Designing a minibinder against a bacterial sigma-70 region 4 protein

The target is a bacterial protein containing an RNA polymerase sigma factor 70 region 4 type 2 domain. The site is mostly helical, with aromatic and aliphatic patches bordered by arginines.

Target sequence: MTDWQGIVGRHSGLVWRTAYRLLGNEADAADCFQEAFVAALELSRRQRVRNWPGLLQQLSTRKALDALRDRSRRARRSGQPADWMAVPSRNPQPGQEAEAAELAAGLRQGLADLPHEQAEVFCLRYLNDLRYREIARLLGLKTSGVGVLLHRARQQLRQRLSSEKVRSDVEVSP

Starting 77-residue binder: MLSRDERDERLLRILRRYRERARREFAREGREYLAEHGVRIVLRRLDRDEREDPAEHDLAVAIASVLIADALMRAAR

Backbone model:
């Protein structure tokens, strides 16, 4: 009766949001969307899936973070900025839009540089709004372990955003 | 009686169709959310300690920008 088309239809919004928020462009989000569903459906052929939203949030987050790391590695090798570092455009309120874009880019770069578990816990908690127990269950961690990883992730991201703000002011103010 | 290649093609068409629907719905939802709620509702999901530390504030704004403003800016294209 229920086939994988029903699973895709019910959860497509969740997977798209997860991918697009992290990757910031349609092409990368489309690849991530496909990869997440293909991985989930392949897993479902080997074992019973009891929590489709949780599995898809986990898989889409992992795939999106892997894509961010690939983007960051390519940018460093080529010396070209990654897509998330695109130059802000001038608008009627350029300070607010430019600041938001810089902060989003800083967060994406920070996530790409975090240890894998820290980045994953952060995204599941703050971008997917999962509770500590849900994250612990999905990742095979103790709830206390989730708290520790989250604390570390927030500390490193706070430091990065403060440092990039100072560096950005120097670079923008010739 | 579908071959493996035919099943794979059907899967990709279904993923493409629902991806396009999800993309449109996400763009609409982002605009409606900002019109009604703004960044402040997203900030409530963060721990209260962020209001006591300027670096926590920058992180909270970064999270909100990814969740709402970035989606709105990109989906409007």
């Amino acid at each position: 009766m229920t086939d994988w088309q029903g699973i895709v239809g019910r959860h497509s919004g969740l997977v798209w949001r997860t991918a697009y928020r992290l990757l910031g462009n349609e092409a990368d989000a489309a690849d991530c969307f496909q990869e997440a569903f293909v991985a989930a459906l392949e897993l479902s052929r080997r074992q019973r899936v009891r929590n489709w939203p949780g599995l898809l949030q986990q898989l889409s987050t992992r795939k999106a973070l892997d894509a961010l790391r690939d983007r960051s590695r390519r940018a460093r090798r080529s010396g070209q900025p990654a897509d998330w570092m695109a130059v802000p455009s001038r608008n009627p309120q350029p300070g607010q839009e430019a600041e938001a874009a810089e902060l989003a880019a800083g967060l994406r770069q920070g996530l790409a540089d975090l240890p894998h578990e820290q980045a994953e816990v952060f995204c599941l908690r703050y971008l997917n709004d999962l509770r500590y127990r849900e994250i612990a269950r999905l990742l095979g961690l103790k709830t206390s372990g989730v708290g520790v990883l989250l604390h570390r992730a927030r500390q490193q991201l706070r430091q990065r955003l403060s440092s990039e703000k100072v560096r950005s002011d120097v670079e923008v103010s010739p | 009686m579908l071959s493996r290649d035919e099943r794979d093609e059907r899967l990709l068409r279904i993923l493409r169709r629902y991806r396009e629907r999800a993309r449109r719905e996400f763009a609409r939802e982002g605009r409606e959310y900002l019109a009604e709620h703004g960044v402040r509702i997203v900030l409530r999901r963060l721990d209260r300690d962020e209001r006591e530390d300027p670096a926590e504030h920058d992180l909270a704004v970064a999270i909100a920008s990814v969740l709402i403003a970035d989606a709105l800016m990109r989906a409007a294209r």

Binder helix 1 lies along the target's N-terminal region, including W4, V8, W16 and F33. Helix 2 covers target L103, L107 and F122, and reaches R154 and R158. All structures and binding changes here are computed rather than measured, and reflect how a structure prediction model rates each variant's interface. Each variant is made from the best design so far, which I call the working design.

Y18H/R21V, in helix 1, leaves predicted affinity about the same. Histidine covers target V8 and G9 as the tyrosine does, while valine gives up a hydrogen bond to the G9 backbone. That bond seems dispensable, and the starting sequence stays.

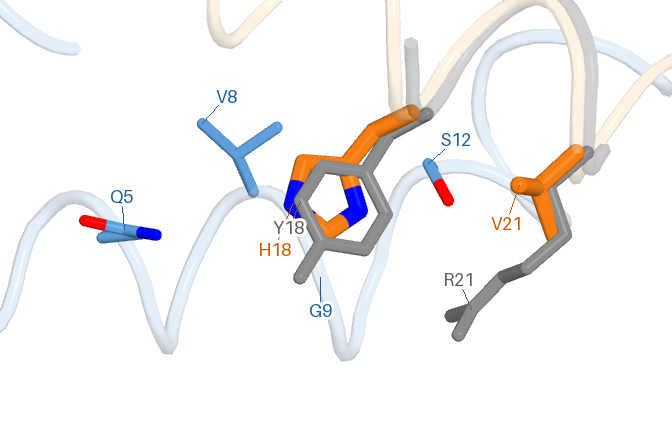
Y18H/R21V near target Q5, V8, G9 and S12, with old side chains gray, new ones orange and target residues blue. The close-ups each come from a single predicted structure, whose polar contacts are dashed; some don't hold up in repeat predictions, and the text doesn't count them.

With L11F/D70Q, predicted affinity rises. In helix 1, phenylalanine keeps the leucine's contacts with target W4 and L41 and adds F37 and V38, plausibly filling this hydrophobic patch better. In helix 2, glutamine reaches target Y20, where aspartate has no lasting partner. Either substitution could be responsible, and both are kept.

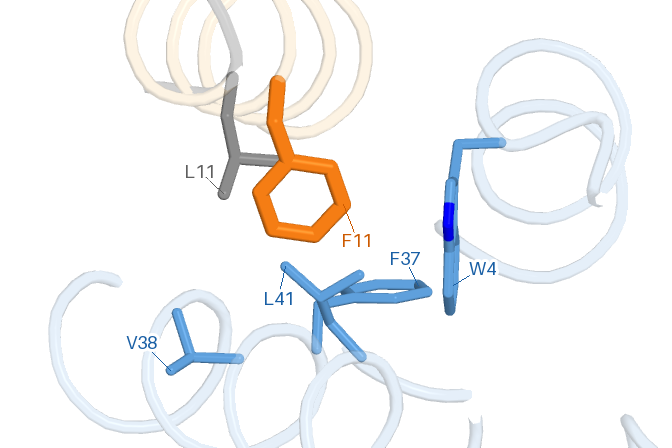
L11F among target W4, F37, V38 and L41.

Y18T/V66Y is predicted to diminish binding greatly. Threonine keeps target V8 but trades Q5 and G9 for S12. In helix 2, the new tyrosine hydrogen-bonds to the target R21 backbone and reaches R108, losing valine's contact with L127. A missing ring at 18 or excess bulk at 66 could explain the drop.

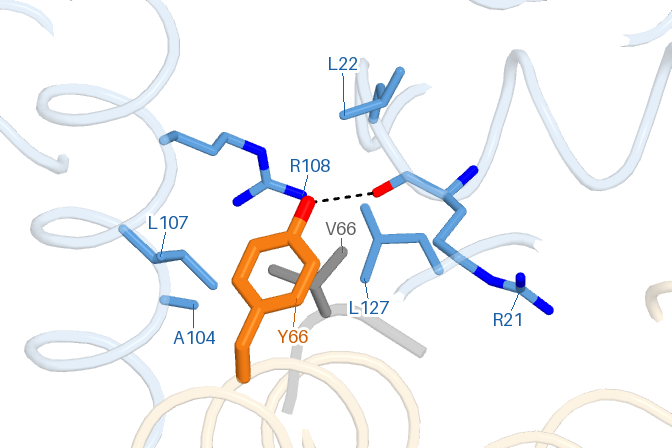
V66Y beside target R21, A104, L107, R108 and L127.

A64Q/I68L makes the design more likely to bind, by the model. Neither helix 2 position holds a stable target contact before or after, and binder R45 loses its links to target Y126 and D129. The contacts do not explain this gain, but the pair joins the working design.

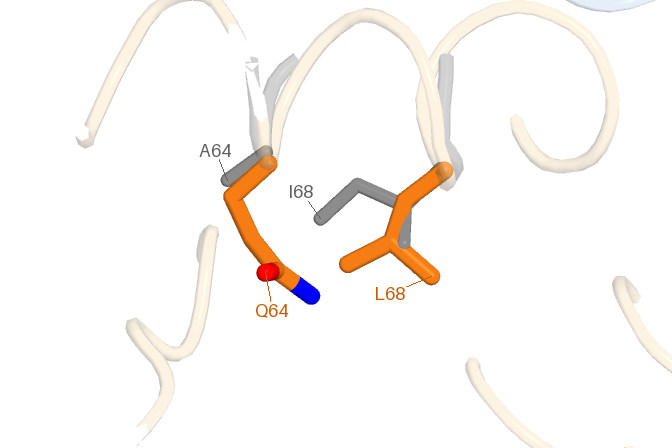
A64Q/I68L, with no target residue near enough to draw.

For A22F/D58W, predicted affinity falls steeply, and the model cannot place the binder reliably. Binder A22 normally sits against target S12 and W16, where a ring may not fit. Binder D58 pairs with target K165, a salt bridge that tryptophan cannot make. Either change could be the cause.

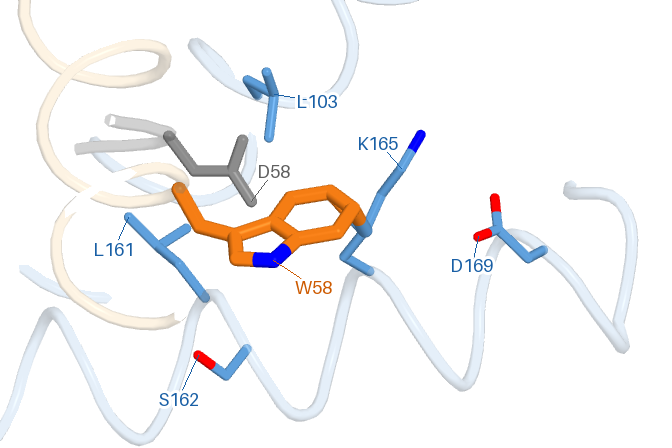
D58W with target L103, L161, S162, K165 and D169.

M73L is predicted to boost binding. Late in helix 2, methionine has no consistent partner, whereas leucine rests against target Y20 and G24. Binder I41 also gains target A100. This lone substitution earns the credit and is carried forward, though it may act through the overall fit as much as through its own contacts.

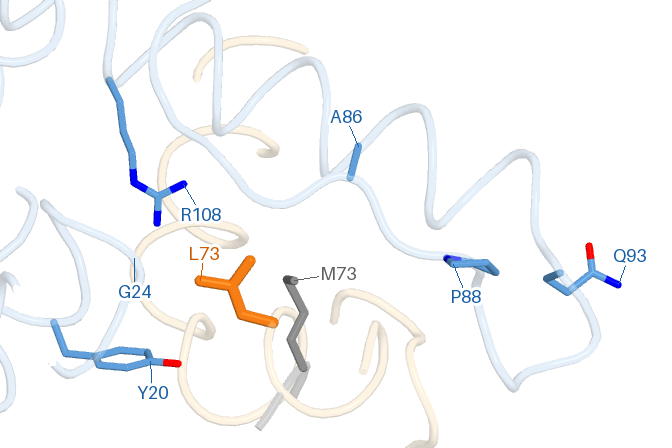
M73L with nearby target residues, including Y20 and G24.

Y18H/A62E leaves the binder much less likely to bind, by the model. Histidine loses target Q5. In helix 2, alanine's contacts with target L103 and L107 give way to glutamate's with R158 and S162, and the binder shifts. The earlier tolerance of Y18H points toward A62E, at least in this sequence context.

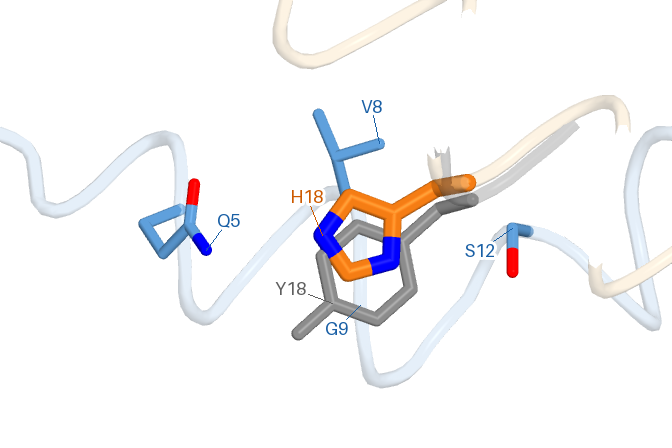
Y18H beside target Q5, V8, G9 and S12.

With R17H/V66E, predicted affinity drops sharply. Binder position 17 loses only a glancing contact with target Q5. Glutamate at 66 abandons target R21, A104 and L127 for a salt bridge with R108, and the binder moves. A new charge pair is probably poor compensation for valine's nonpolar fit.

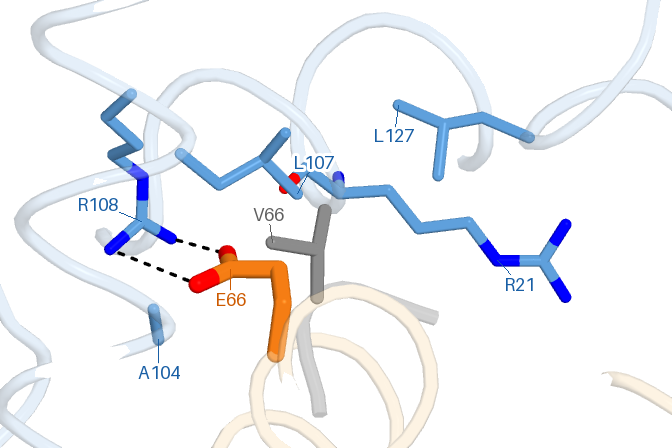
V66E near target R21, A104, L107, R108 and L127.

L15A/F26P/E56D is predicted to diminish binding severely. Binder L15 nestles among target V8, F33, Q34 and F37, a patch alanine hardly reaches. Proline loses the phenylalanine's contacts with target W16, R17 and Y20, and may distort helix 1. The shorter acid at 56 loses salt bridges to target R154 and R158. The pose shifts, and any of these losses could contribute.

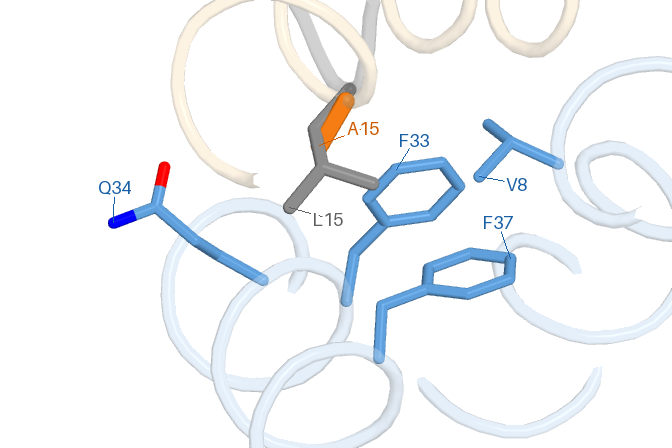
L15A facing target V8, F33, Q34 and F37.

F26L/V39G/A62E raises predicted affinity. Leucine keeps target W16 and Y20 but releases R17. In the connecting loop, glycine replaces valine's contact with target E97 with a backbone hydrogen bond to Q96. Glutamate at 62 leaves target L103 and L107 for L161. The binder settles differently, bringing its loop residues D47, D49 and R51 onto target R125 and Y132.

Glycine's flexibility may permit an arrangement that accommodates A62E, unlike the earlier combination, but nothing isolates it. All three substitutions enter the working design.

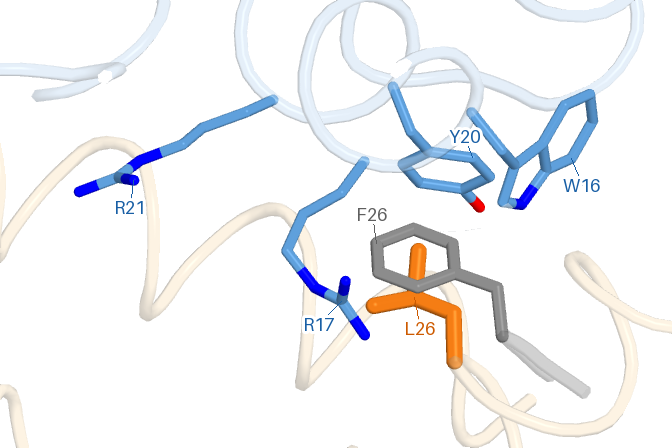
F26L beside target W16, R17, Y20 and R21.

E52I/V66Y makes binding far less likely, by the model. Binder loop residue E52 forms a salt bridge with target R125 and hydrogen bonds with Y126 and Y132, none of which an isoleucine side chain can supply. The binder adopts a different pose, with its Y66 against target A86, away from valine's partners L103, A104 and L107.

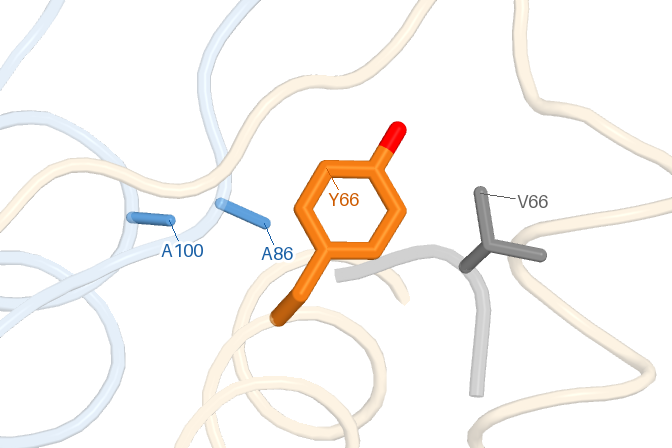
V66Y near target A86 and A100, with the old binder superimposed on the new pose.

R19V/R21K/E52D has little effect on predicted affinity and is not kept. Valine retains target W16 and F33, while lysine drops the bond to the target G9 backbone. Aspartate still hydrogen-bonds to target Y132 and pairs with R154 instead of R125, suggesting that either acid can serve at 52.

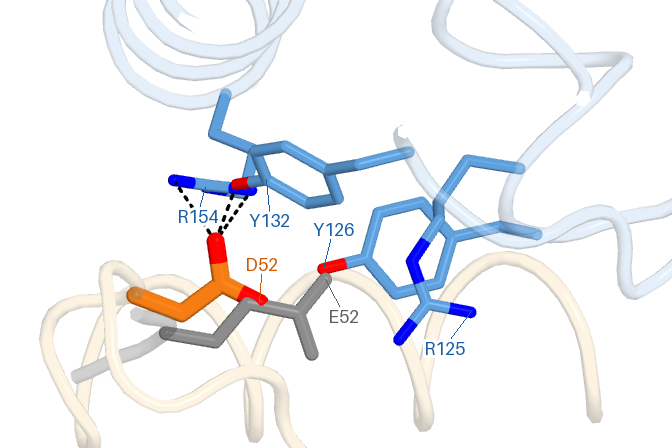
E52D among target R125, Y126, Y132 and R154.

With R21E/L43I/L67F, predicted affinity falls a long way. Glutamate loses the target G9 bond, a loss tolerated before. In the loop, isoleucine moves to target A100, giving up V170 and a backbone pairing with E171. Phenylalanine at 67 reaches target L107 and L111, but loop contacts with target R125, Y126 and Y132 disappear. The disturbed loop may outweigh anything the ring adds.

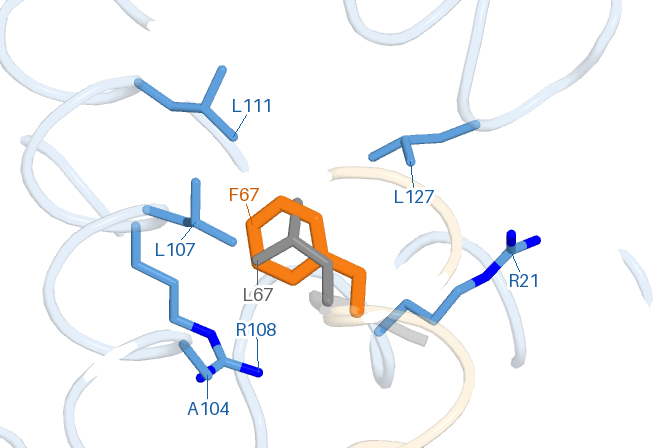
L67F near target R21, A104, L107, R108, L111 and L127.

L26F/G39V/Q64A, which restores the starting residues at those positions, is predicted to diminish binding heavily. Phenylalanine regains target R17, but valine loses the backbone bond to target Q96. Alanine removes the hydrogen bonds that binder Q64 makes to target R21 in the current pose. Loop contacts with target Y132 also thin out, so the working pose may depend on G39, Q64 or both.

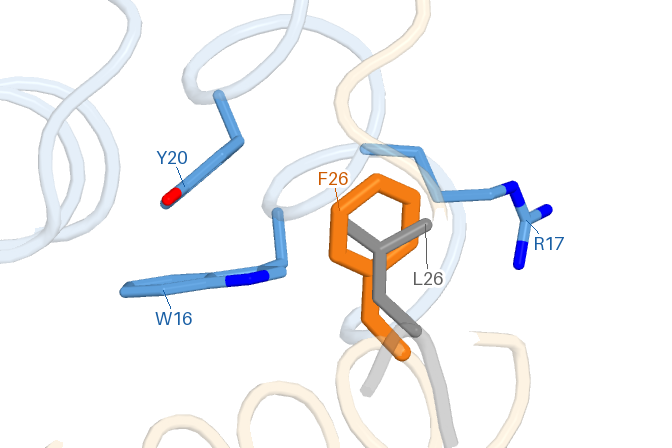
L26F beside target W16, R17 and Y20.

R77F leaves predicted binding essentially unchanged. At the binder's C-terminus, arginine only grazes target R90 and N91, while phenylalanine lies against both and P92. Binder R23 meanwhile loses its salt bridge to target E26. The added contact brings no net benefit, so arginine stays.

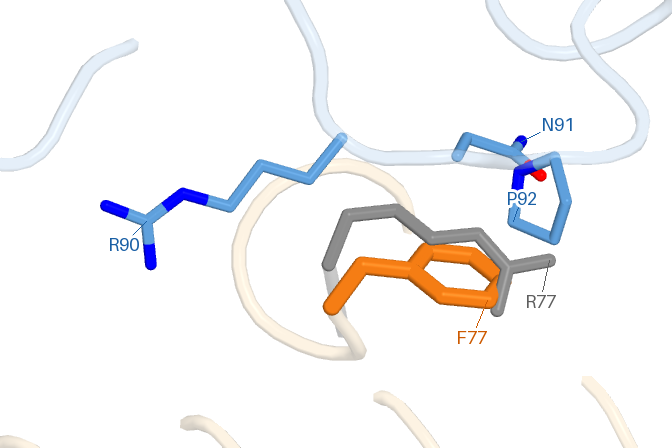
R77F next to target R90, N91 and P92.

L15A/V42N/E52K is much less likely to bind, by the model. Alanine again withdraws from the patch around target F33, and asparagine loses faint contacts with target E171 and S173. Lysine at 52 finds no partner, perhaps repelled by target R125. The binder shifts, with likely anchors in both helix 1 and the loop removed together.

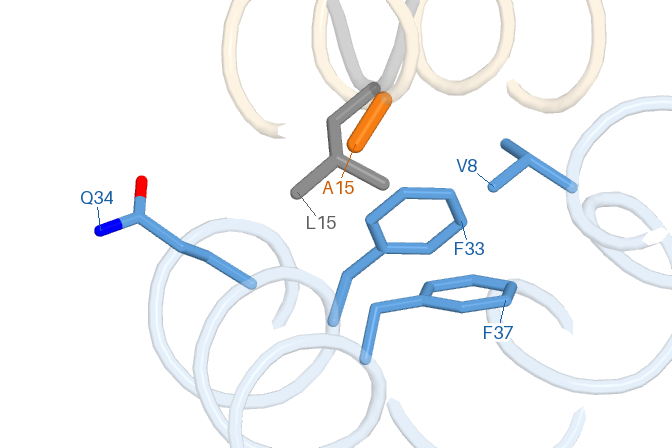
L15A with target V8, F33, Q34 and F37.

For R17Q/G39T/A75Y, predicted affinity falls. Glutamine loses a hydrogen bond to target Q5, and threonine only brushes target Q96, without glycine's backbone bond. Tyrosine at the end of helix 2 extends alanine's contact with target Y20 to W16 and E26. The decline fits a preference for glycine at 39, without proving it.

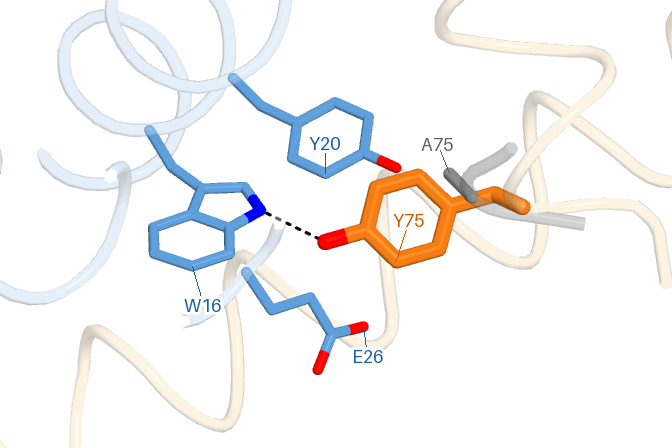
A75Y beside target W16, Y20 and E26.

With E62Y/R74Y, predicted affinity holds about level. Binder position 62 exchanges target L161 for L107, and position 74 stays against target Y20. Neither helix 2 charge appears essential, and the working design is unchanged.

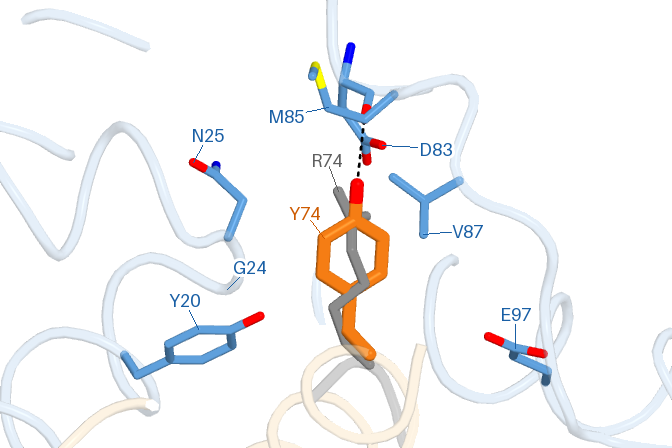
R74Y with surrounding target residues, including Y20, G24 and N25.

The best design overall carries L11F/F26L/V39G/A62E/A64Q/I68L/D70Q/M73L. Its predicted affinity is far above that of the start, and the model is confident in its interface.

Final sequence: MLSRDERDERFLRILRRYRERARRELAREGREYLAEHGGRIVLRRLDRDEREDPAEHDLAVEIQSVLLAQALLRAAR

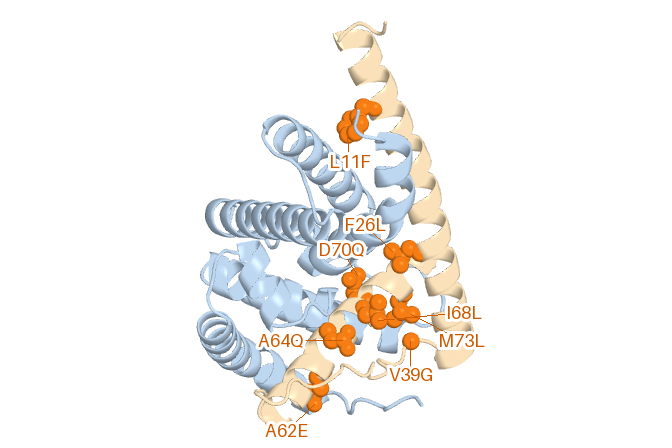
The final complex, with the target pale blue, the binder pale orange and side chains that differ from the start as orange spheres.

On helix 1, the predictions favor a largely hydrophobic face: an aromatic at 11 for the target's W4/F37 patch, leucine at 15 against target F33, a ring at 18 over target V8, and alanine at 22 and leucine at 26 beside target W16. In the loop, they favor glycine at 39, backbone pairing from 41 and 43 to target E171, and an acid at 52 near target R125 and Y132.

On helix 2, they favor aliphatic side chains at 63, 66 and 67 for the surface around target A104, L107 and F122. Polar residues border these, with binder E56, Q64 and Q70 meeting target R154, R21 and R108, respectively. Leucine is preferred to methionine at 73, although it ends up against target E97.

The predictions argue against tyrosine or glutamate at binder position 66, alanine at 15, removing the acid at 52, and combinations that pull the loop off the target. Most of these preferences are inferred from grouped substitutions, and as A62E shows, the same substitution can fare very differently depending on what changes with it.